# Designing a Helical Minibinder for a Histidine Kinase

The binder covers a surface of a Nitrososphaerota histidine kinase where a helix carrying acidic and nonpolar side chains lies beside a lysine–proline–tyrosine loop. The binder has 94 residues and meets this surface with its helices 1, 3 and 4. All structures and binding outcomes here are computed predictions, not experimental measurements.

Target sequence: MTTAIVIDDVDTVDVFCEYLDLKNIQVLGRGHNGKSAVELYEKYRPDVVFLDLMMPEYDGFYGLENIRKVNPDSKVVIITADLRDDTAKRLSDLKPNRVFIKPYDIDKITQLLEKI

Starting binder: MPRLSPREVAKAILKSAREIARSGDSRAIRRLARSVRRYIKRVSDKDEALRLVDVMLLALAYLIVKFEGRDRELVREYRRYYYDFQRIYRRLER

Predicted complex (target, then binder):
């Protein structure tokens, strides 16, 4: 069974985790900032990380950068509400495995989950 | 009269979607969509309104996946609501 952690705000995490459960993805942990993302990654070493960028204090960029220091081959999928121009540049440098812009494109996300 | 907080509404949306998926009450989605739209009109905080629409979109995605291949007319109805709430999101987002 594919394992995951999900890092987003409290209410969005709950709903997204229900969706992942329907796709037989085991959510091992839930976090709400980039620091908890790194801590959960170190603890669980999941097959995939679902990570929002826009979080207070320790954002998703912090999470992605430090997870890649723990495991350069980590699989990180970014799901975020909006991208400014400087955000797009930073993402191109960090090379997440996939980026989805909210509002969710259910067909594209479902296709991704079938390949994991 | 007490009013539900945005967080309570988000949890109610998820609970309603689970009930719809379990019970097979195909008509409940229309009432849920109407209630969510009505509540969103009253929310003054734009970021909270966007978050609630996102929760509703995820709930609809859950229902679409649940009934795909099982009830084409119901899935078509859920997809119509899904697109309606996508338009709401984009309008609020500016």
């Amino acid at each position: 069974m594919t394992t995951a952690i999900v890092i987003d705000d409290v209410d969005t995490v709950d709903v997204f985790c229900e969706y992942l459960d329907l796709k037989n993805i085991q959510v091992l942990g839930r976090g709400h900032n980039g620091k908890s993302a790194v801590e959960l990654y170190e603890k669980y070493r999941p097959d995939v990380v679902f990570l929002d960028l826009m979080m207070p204090e320790y954002d998703g960029f912090y999470g992605l950068e430090n997870i890649r220091k723990v495991n350069p081959d980590s699989k990180v999928v970014i799901i975020t509400a909006d991208l400014r121009d400087d955000t797009a540049k930073r993402l191109s440098d960090l090379k997440p495995n996939r980026v989805f812009i909210k509002p969710y494109d259910i067909d594209k996300i479902t296709q991704l989950l079938e390949k994991i | 009269m007490p009013r539900l907080s945005p967080r309570e509404v988000a949890k109610a949306i998820l609970k309603s979607a689970r009930e719809i998926a379990r019970s097979g009450d195909s008509r409940a989605i229309r009432r849920l969509a109407r209630s969510v739209r009505r509540y969103i009109k009253r929310v003054s905080d734009k970021d909270e309104a966007l978050r609630l629409v996102d929760v509703m979109l995820l709930a609809l995605a859950y229902l679409i996946v649940k009934f795909e291949g099982r009830d084409r007319e119901l899935v078509r109805e859920y997809r119509r609501y899904y697109y309606d709430f996508q338009r709401i999101y984009r309008r609020l987002e500016r």

Each design is made from, and compared with, the working design, the best so far. Substitutions are always in the binder, and target residues are identified as such.

## Helix 3 and the target helix

The first design makes Lys66→Val, at a residue that rests against target Leu22. It ranks lower and is dropped. No reliable complex emerges, perhaps because valine is too short to reach the leucine.

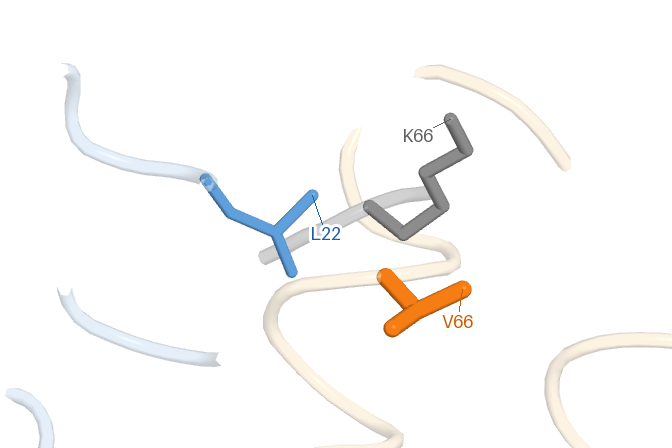
Lys66→Val beside target Leu22, with the old side chain gray, the new one orange and target residues blue. Here and below, any dashes link polar atoms that lie close in one sampled model; the text follows the consensus of the predictions, so the two can differ.

The next design combines Lys11→Arg, Arg18→Lys and Tyr62→Phe. Lys11 has no consistent partner, Arg18 forms a salt bridge with target Glu18, and Tyr62 touches target Leu22. The calculation favors this set, which becomes the working design. Arg11 remains unpaired, Lys18 keeps the bridge, and Phe62 meets target Glu18 as well as Leu22. A ring without its hydroxyl may settle better here, although no substitution can be credited alone.

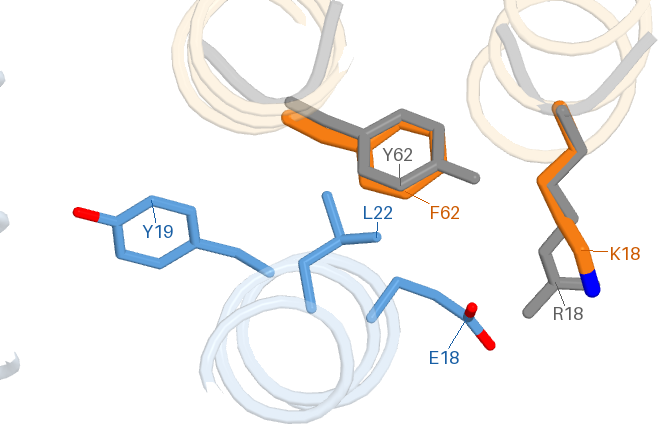
Tyr62→Phe and Arg18→Lys with target Glu18, Tyr19 and Leu22.

Val55→Leu enlarges a side chain lying against target Asp11 and Val15. The design is predicted to bind worse, so valine stays. Leucine keeps both partners, while binder Leu14 loses target Glu18 and binder Arg51 loses target Asp9. These shifts do not clearly explain the result.

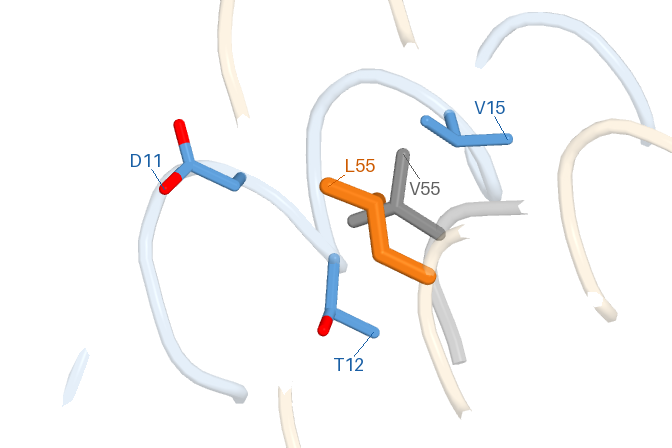
Val55→Leu with target Asp11, Thr12 and Val15.

## The flanking helices and the central patch

Arg7→Glu, Tyr82→Trp and Glu93→Gln come together. Arg7 grazes target Val10 and Asp11, and Glu93 has no regular contact. Tyr82 lies against target Ile106 and hydrogen-bonds to the backbone of target Tyr104. This design ranks lower and is set aside. Trp82 touches target Asp105 and Ile106 but lacks the hydrogen bond, Glu7 brings a negative charge near target Asp11, and Gln93 only brushes the target. Either the lost bond or the like charges could be responsible.

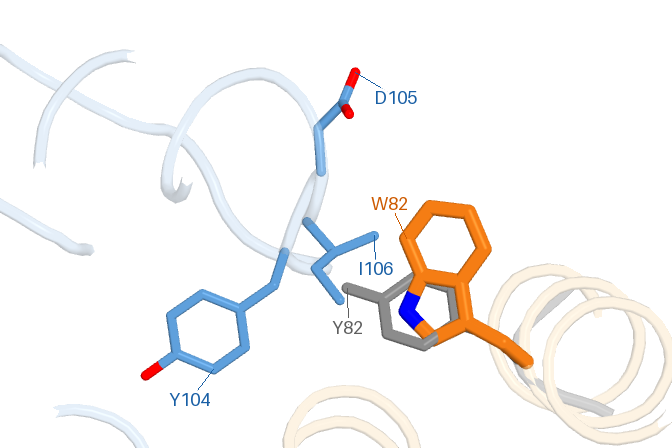
Tyr82→Trp with target Tyr104, Asp105 and Ile106.

Another design makes Leu14→Arg, Leu58→Phe and Ala59→Phe. On the target, Leu14 touches Asp14, Val15 and Glu18; Leu58 nestles among Thr12, Val15, Phe16 and Tyr104; and Ala59 just reaches Val15. The combination is strongly disfavored and discarded. The calculation cannot place the binder with confidence, possibly because three larger side chains crowd target Val15.

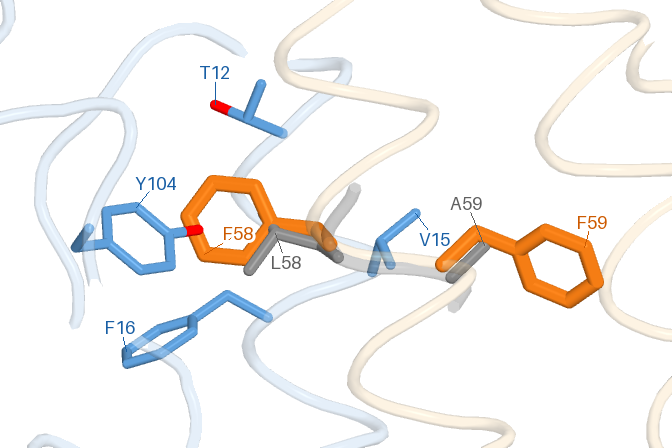
Leu58→Phe and Ala59→Phe with target Thr12, Val15, Phe16 and Tyr104.

Val55→Ile, Leu57→Gly and Leu58→Met alter residues that contact, respectively, target Asp11 and Val15, target Pro103, and the nonpolar patch around target Phe16. Predicted binding is worse, and the working design stands. The complex is too uncertain to read, but glycine both removes a packing surface and tends to destabilize helices.

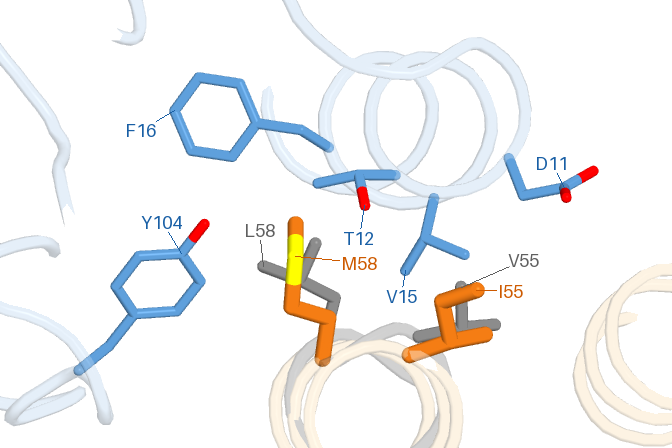
Leu58→Met and Val55→Ile with target Asp11, Thr12, Val15, Phe16 and Tyr104.

Phe62→Asn, Arg79→Ala and Tyr89→Ala each shrink a side chain. On the target, Phe62 covers Glu18 and Leu22, Arg79 pairs with Asp107, and Tyr89 lies over Lys102 and Pro103. The design ranks far lower and is abandoned. It yields no dependable binding geometry, plausibly because two aromatic surfaces and a charge pair disappear at once.

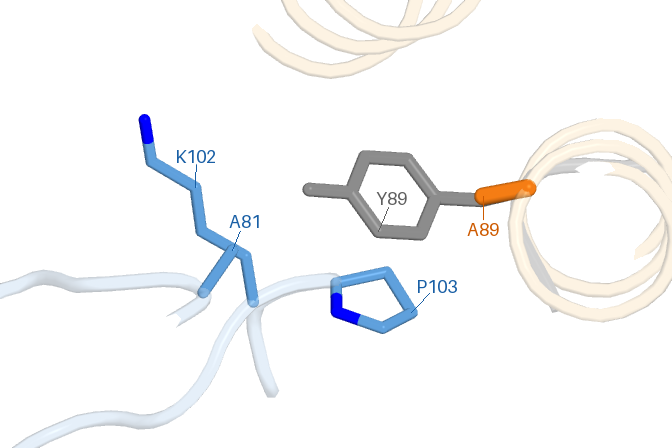
Tyr89→Ala, with the variant laid onto the earlier design's pose, near target Ala81, Lys102 and Pro103.

Ala59→Leu acts alone on a residue in glancing contact with target Val15. It is predicted to bind far worse, and alanine is retained. No convincing complex forms in the calculation. Together with the earlier phenylalanine variant, this suggests that position 59 has little spare room.

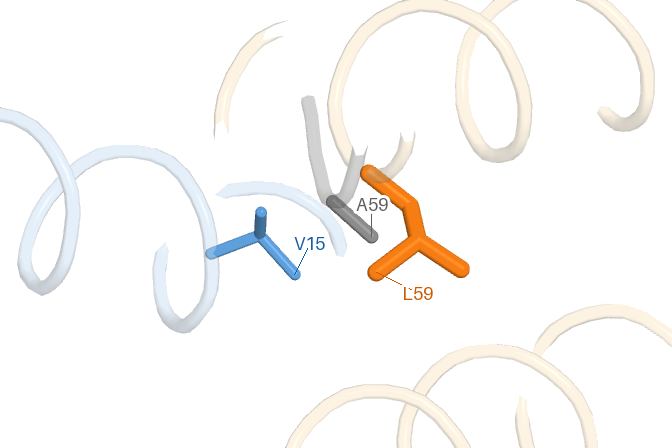
Ala59→Leu beside target Val15.

## Around the target loop

Helix 4 receives Arg79→Pro, Tyr82→Leu, Gln86→Arg and Tyr89→Met. Arg79 bridges to target Asp107, Tyr82 and Gln86 hydrogen-bond to the backbone of target Tyr104, and Tyr89 covers target Lys102 and Pro103. The calculation strongly disfavors the set, which is not kept. The binder's placement becomes uncertain. Proline may distort the helix, and leucine cannot supply tyrosine's hydrogen bond.

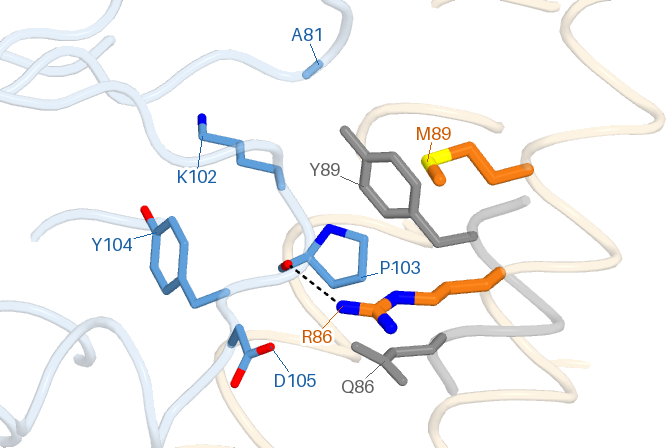
Gln86→Arg and Tyr89→Met with target Ala81 and the loop from Lys102 to Asp105.

Arg7→Asp, Val55→Thr, Leu58→Gln and Ala61→Trp follow. Arg7 and Val55 lie by target Asp11, Leu58 fills the patch at target Phe16, and Ala61 meets target Ile106. This design ranks much lower and is rejected. With no trustworthy complex, the cause is open, but polar groups on a nonpolar patch and tryptophan in an alanine's space are both likely costs.

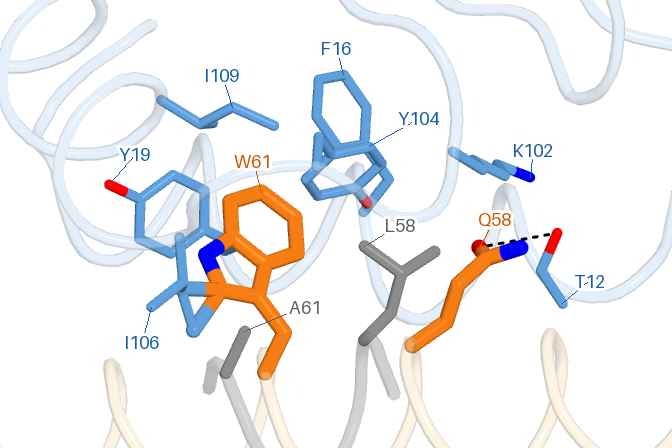
Ala61→Trp and Leu58→Gln among target residues including Phe16, Tyr19, Tyr104 and Ile106.

## Along helix 3 and its neighbors

Pro2→Ala, Val55→Leu, Val65→Ala and Lys66→Arg are combined. Pro2 has no steady contact. On the target, Val55 touches Asp11 and Val15, Val65 touches Tyr19 and Leu22, and Lys66 touches Leu22. Predicted binding improves, and all four enter the working design. Leu55 now meets target Asp11 and Thr12, Ala65 keeps target Tyr19, and Arg66 keeps target Leu22. Binder Phe62 also gains target Tyr19, perhaps using room freed at position 65. Because Val55→Leu was disfavored alone, the gain presumably depends on its companions.

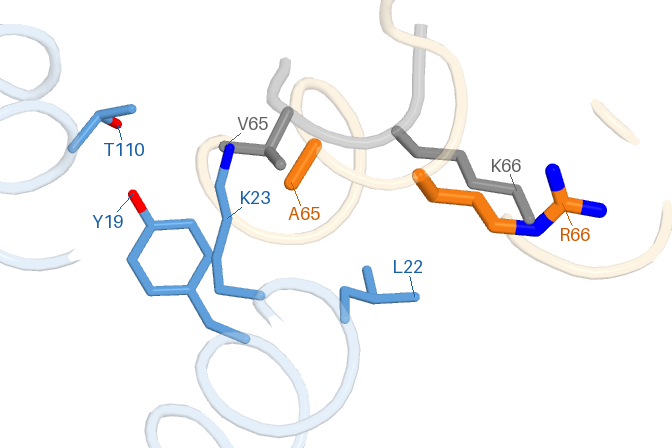
Val65→Ala and Lys66→Arg near target Tyr19, Leu22 and Lys23.

In the design with Arg11→His, Tyr89→Trp and Arg90→Leu, the original Arg11 skims target Asp11, Tyr89 covers target Lys102 and Pro103, and Arg90 also touches that proline. The result ranks far lower and is not adopted. Its binding geometry is unresolved; reshaping both side chains over the proline may spoil their fit.

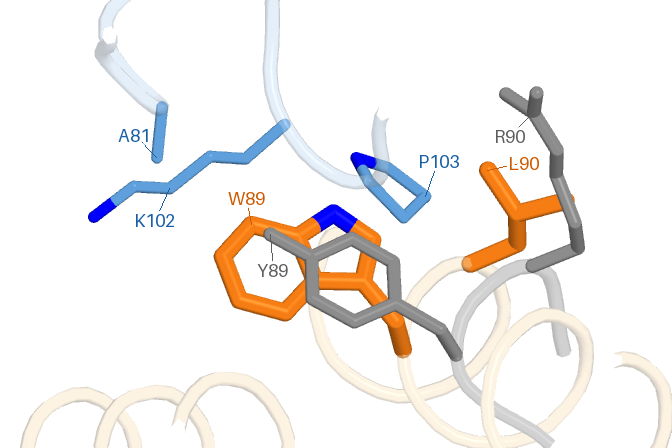
Tyr89→Trp and Arg90→Leu with target Ala81, Lys102 and Pro103.

Leu57→Val shortens a residue that only brushes target Pro103. The design is predicted to bind far better and becomes the working design. Val57 packs against target Pro103 and Tyr104. Binder Asp54 trades its salt bridge with target Lys102 for packing and a backbone hydrogen bond at target Tyr104, and binder Arg11 pairs with target Asp11. The compact side chain probably lets helix 3 sit more snugly against the loop.

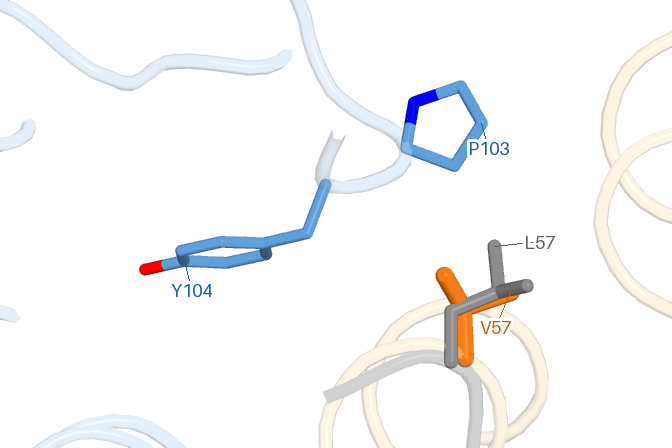
Leu57→Val with target Pro103 and Tyr104.

Leu58→Tyr changes the residue seated on target Val15, Phe16 and Tyr104. It is disfavored, so leucine remains. Tyrosine additionally reaches target Thr12 and Lys102, but binder Asp54 reverts to the Lys102 salt bridge and loses its hold on target Tyr104. The larger ring appears to disturb the fit against the loop.

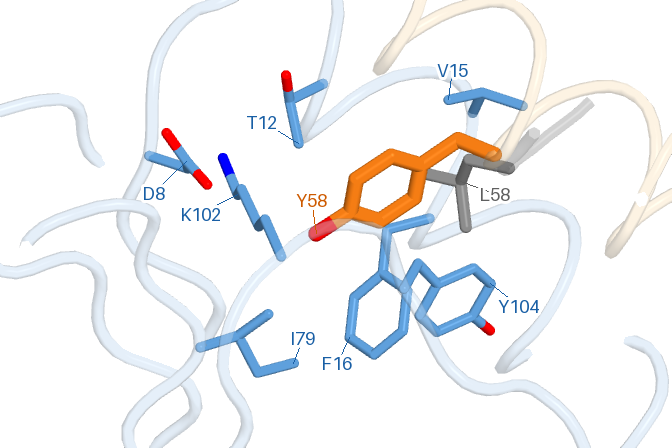
Leu58→Tyr among target residues including Thr12, Val15, Phe16, Lys102 and Tyr104.

## The acidic end of the target helix

Arg51→Lys replaces a residue in slight contact with target Asp9. The ranking is essentially unchanged, and arginine stays. Lys51 forms salt bridges with target Asp9 and Asp11, which may add little because water competes for exposed charges.

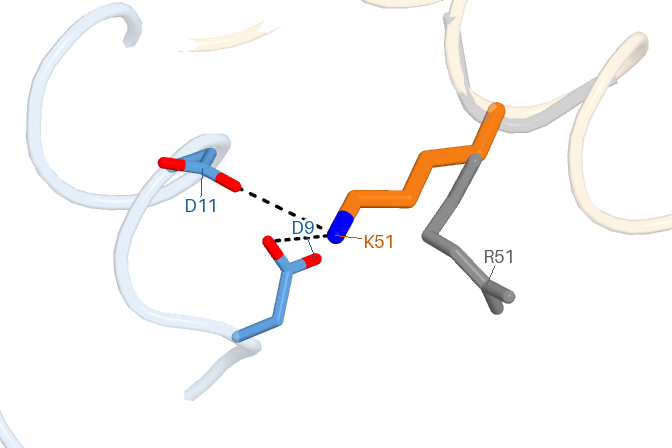
Arg51→Lys with target Asp9 and Asp11.

Leu14→Val trims a side chain resting on target Asp14 and Val15. It ranks higher and is carried forward. Val14 keeps these partners and adds target Asp11. Binder Lys18 gains a salt bridge to target Asp14, while binder Leu58 and Phe62 reach target Thr12 and Val15, respectively. Less bulk seems to allow closer packing along the target helix.

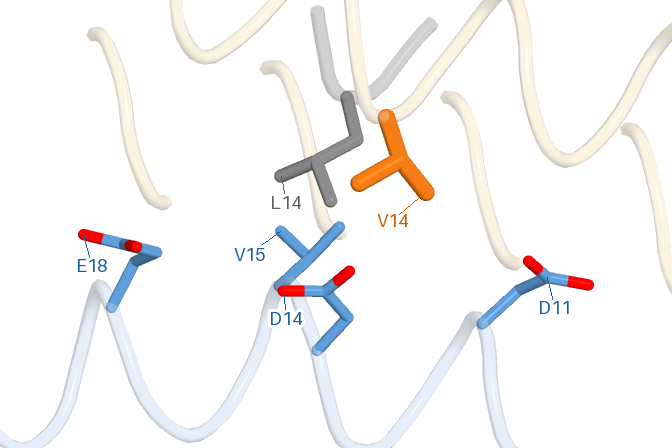
Leu14→Val with target Asp11, Asp14, Val15 and Glu18.

## What the target asks of a binder

This last design is the best overall. It ranks far above the start, and its interface is predicted with confidence.

Final binder: MARLSPREVARAIVKSAKEIARSGDSRAIRRLARSVRRYIKRVSDKDEALRLVDLMVLALAFLIARFEGRDRELVREYRRYYYDFQRIYRRLER

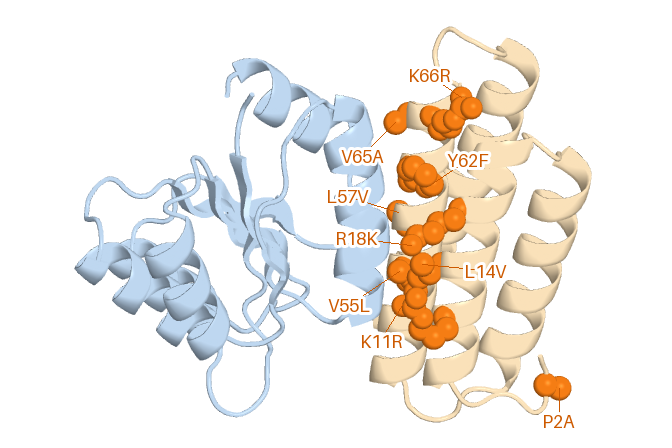
The final complex, with the target pale blue, the binder pale orange and side chains that differ from the start as orange spheres.

The predictions favor a closely fitted nonpolar center. Leucine at binder position 58 covers target Thr12, Val15, Phe16 and Tyr104, and valines at 14 and 57, each favored as a single substitution, flank it. Alanine suits position 59. The best design also has small residues at 61 and 65 and phenylalanine at 62, against target Tyr19 and Leu22, although these were varied only in combination.

Around this center, the favored design places positive side chains at 11 and 18 opposite target Asp11, Asp14 and Glu18, and a long side chain at 66 over target Leu22. Binder Asp54, Tyr82 and Gln86 hydrogen-bond to the target backbone at Tyr104, while binder Tyr89 covers target Lys102 and Pro103.

The calculations argue against added bulk at 58 or 59, valine at 66, and combinations that strip the helix 4 tyrosines or put glycine or proline into the contacting helices. An extra salt bridge need not improve predicted binding; on this surface, a close fit appears to matter more.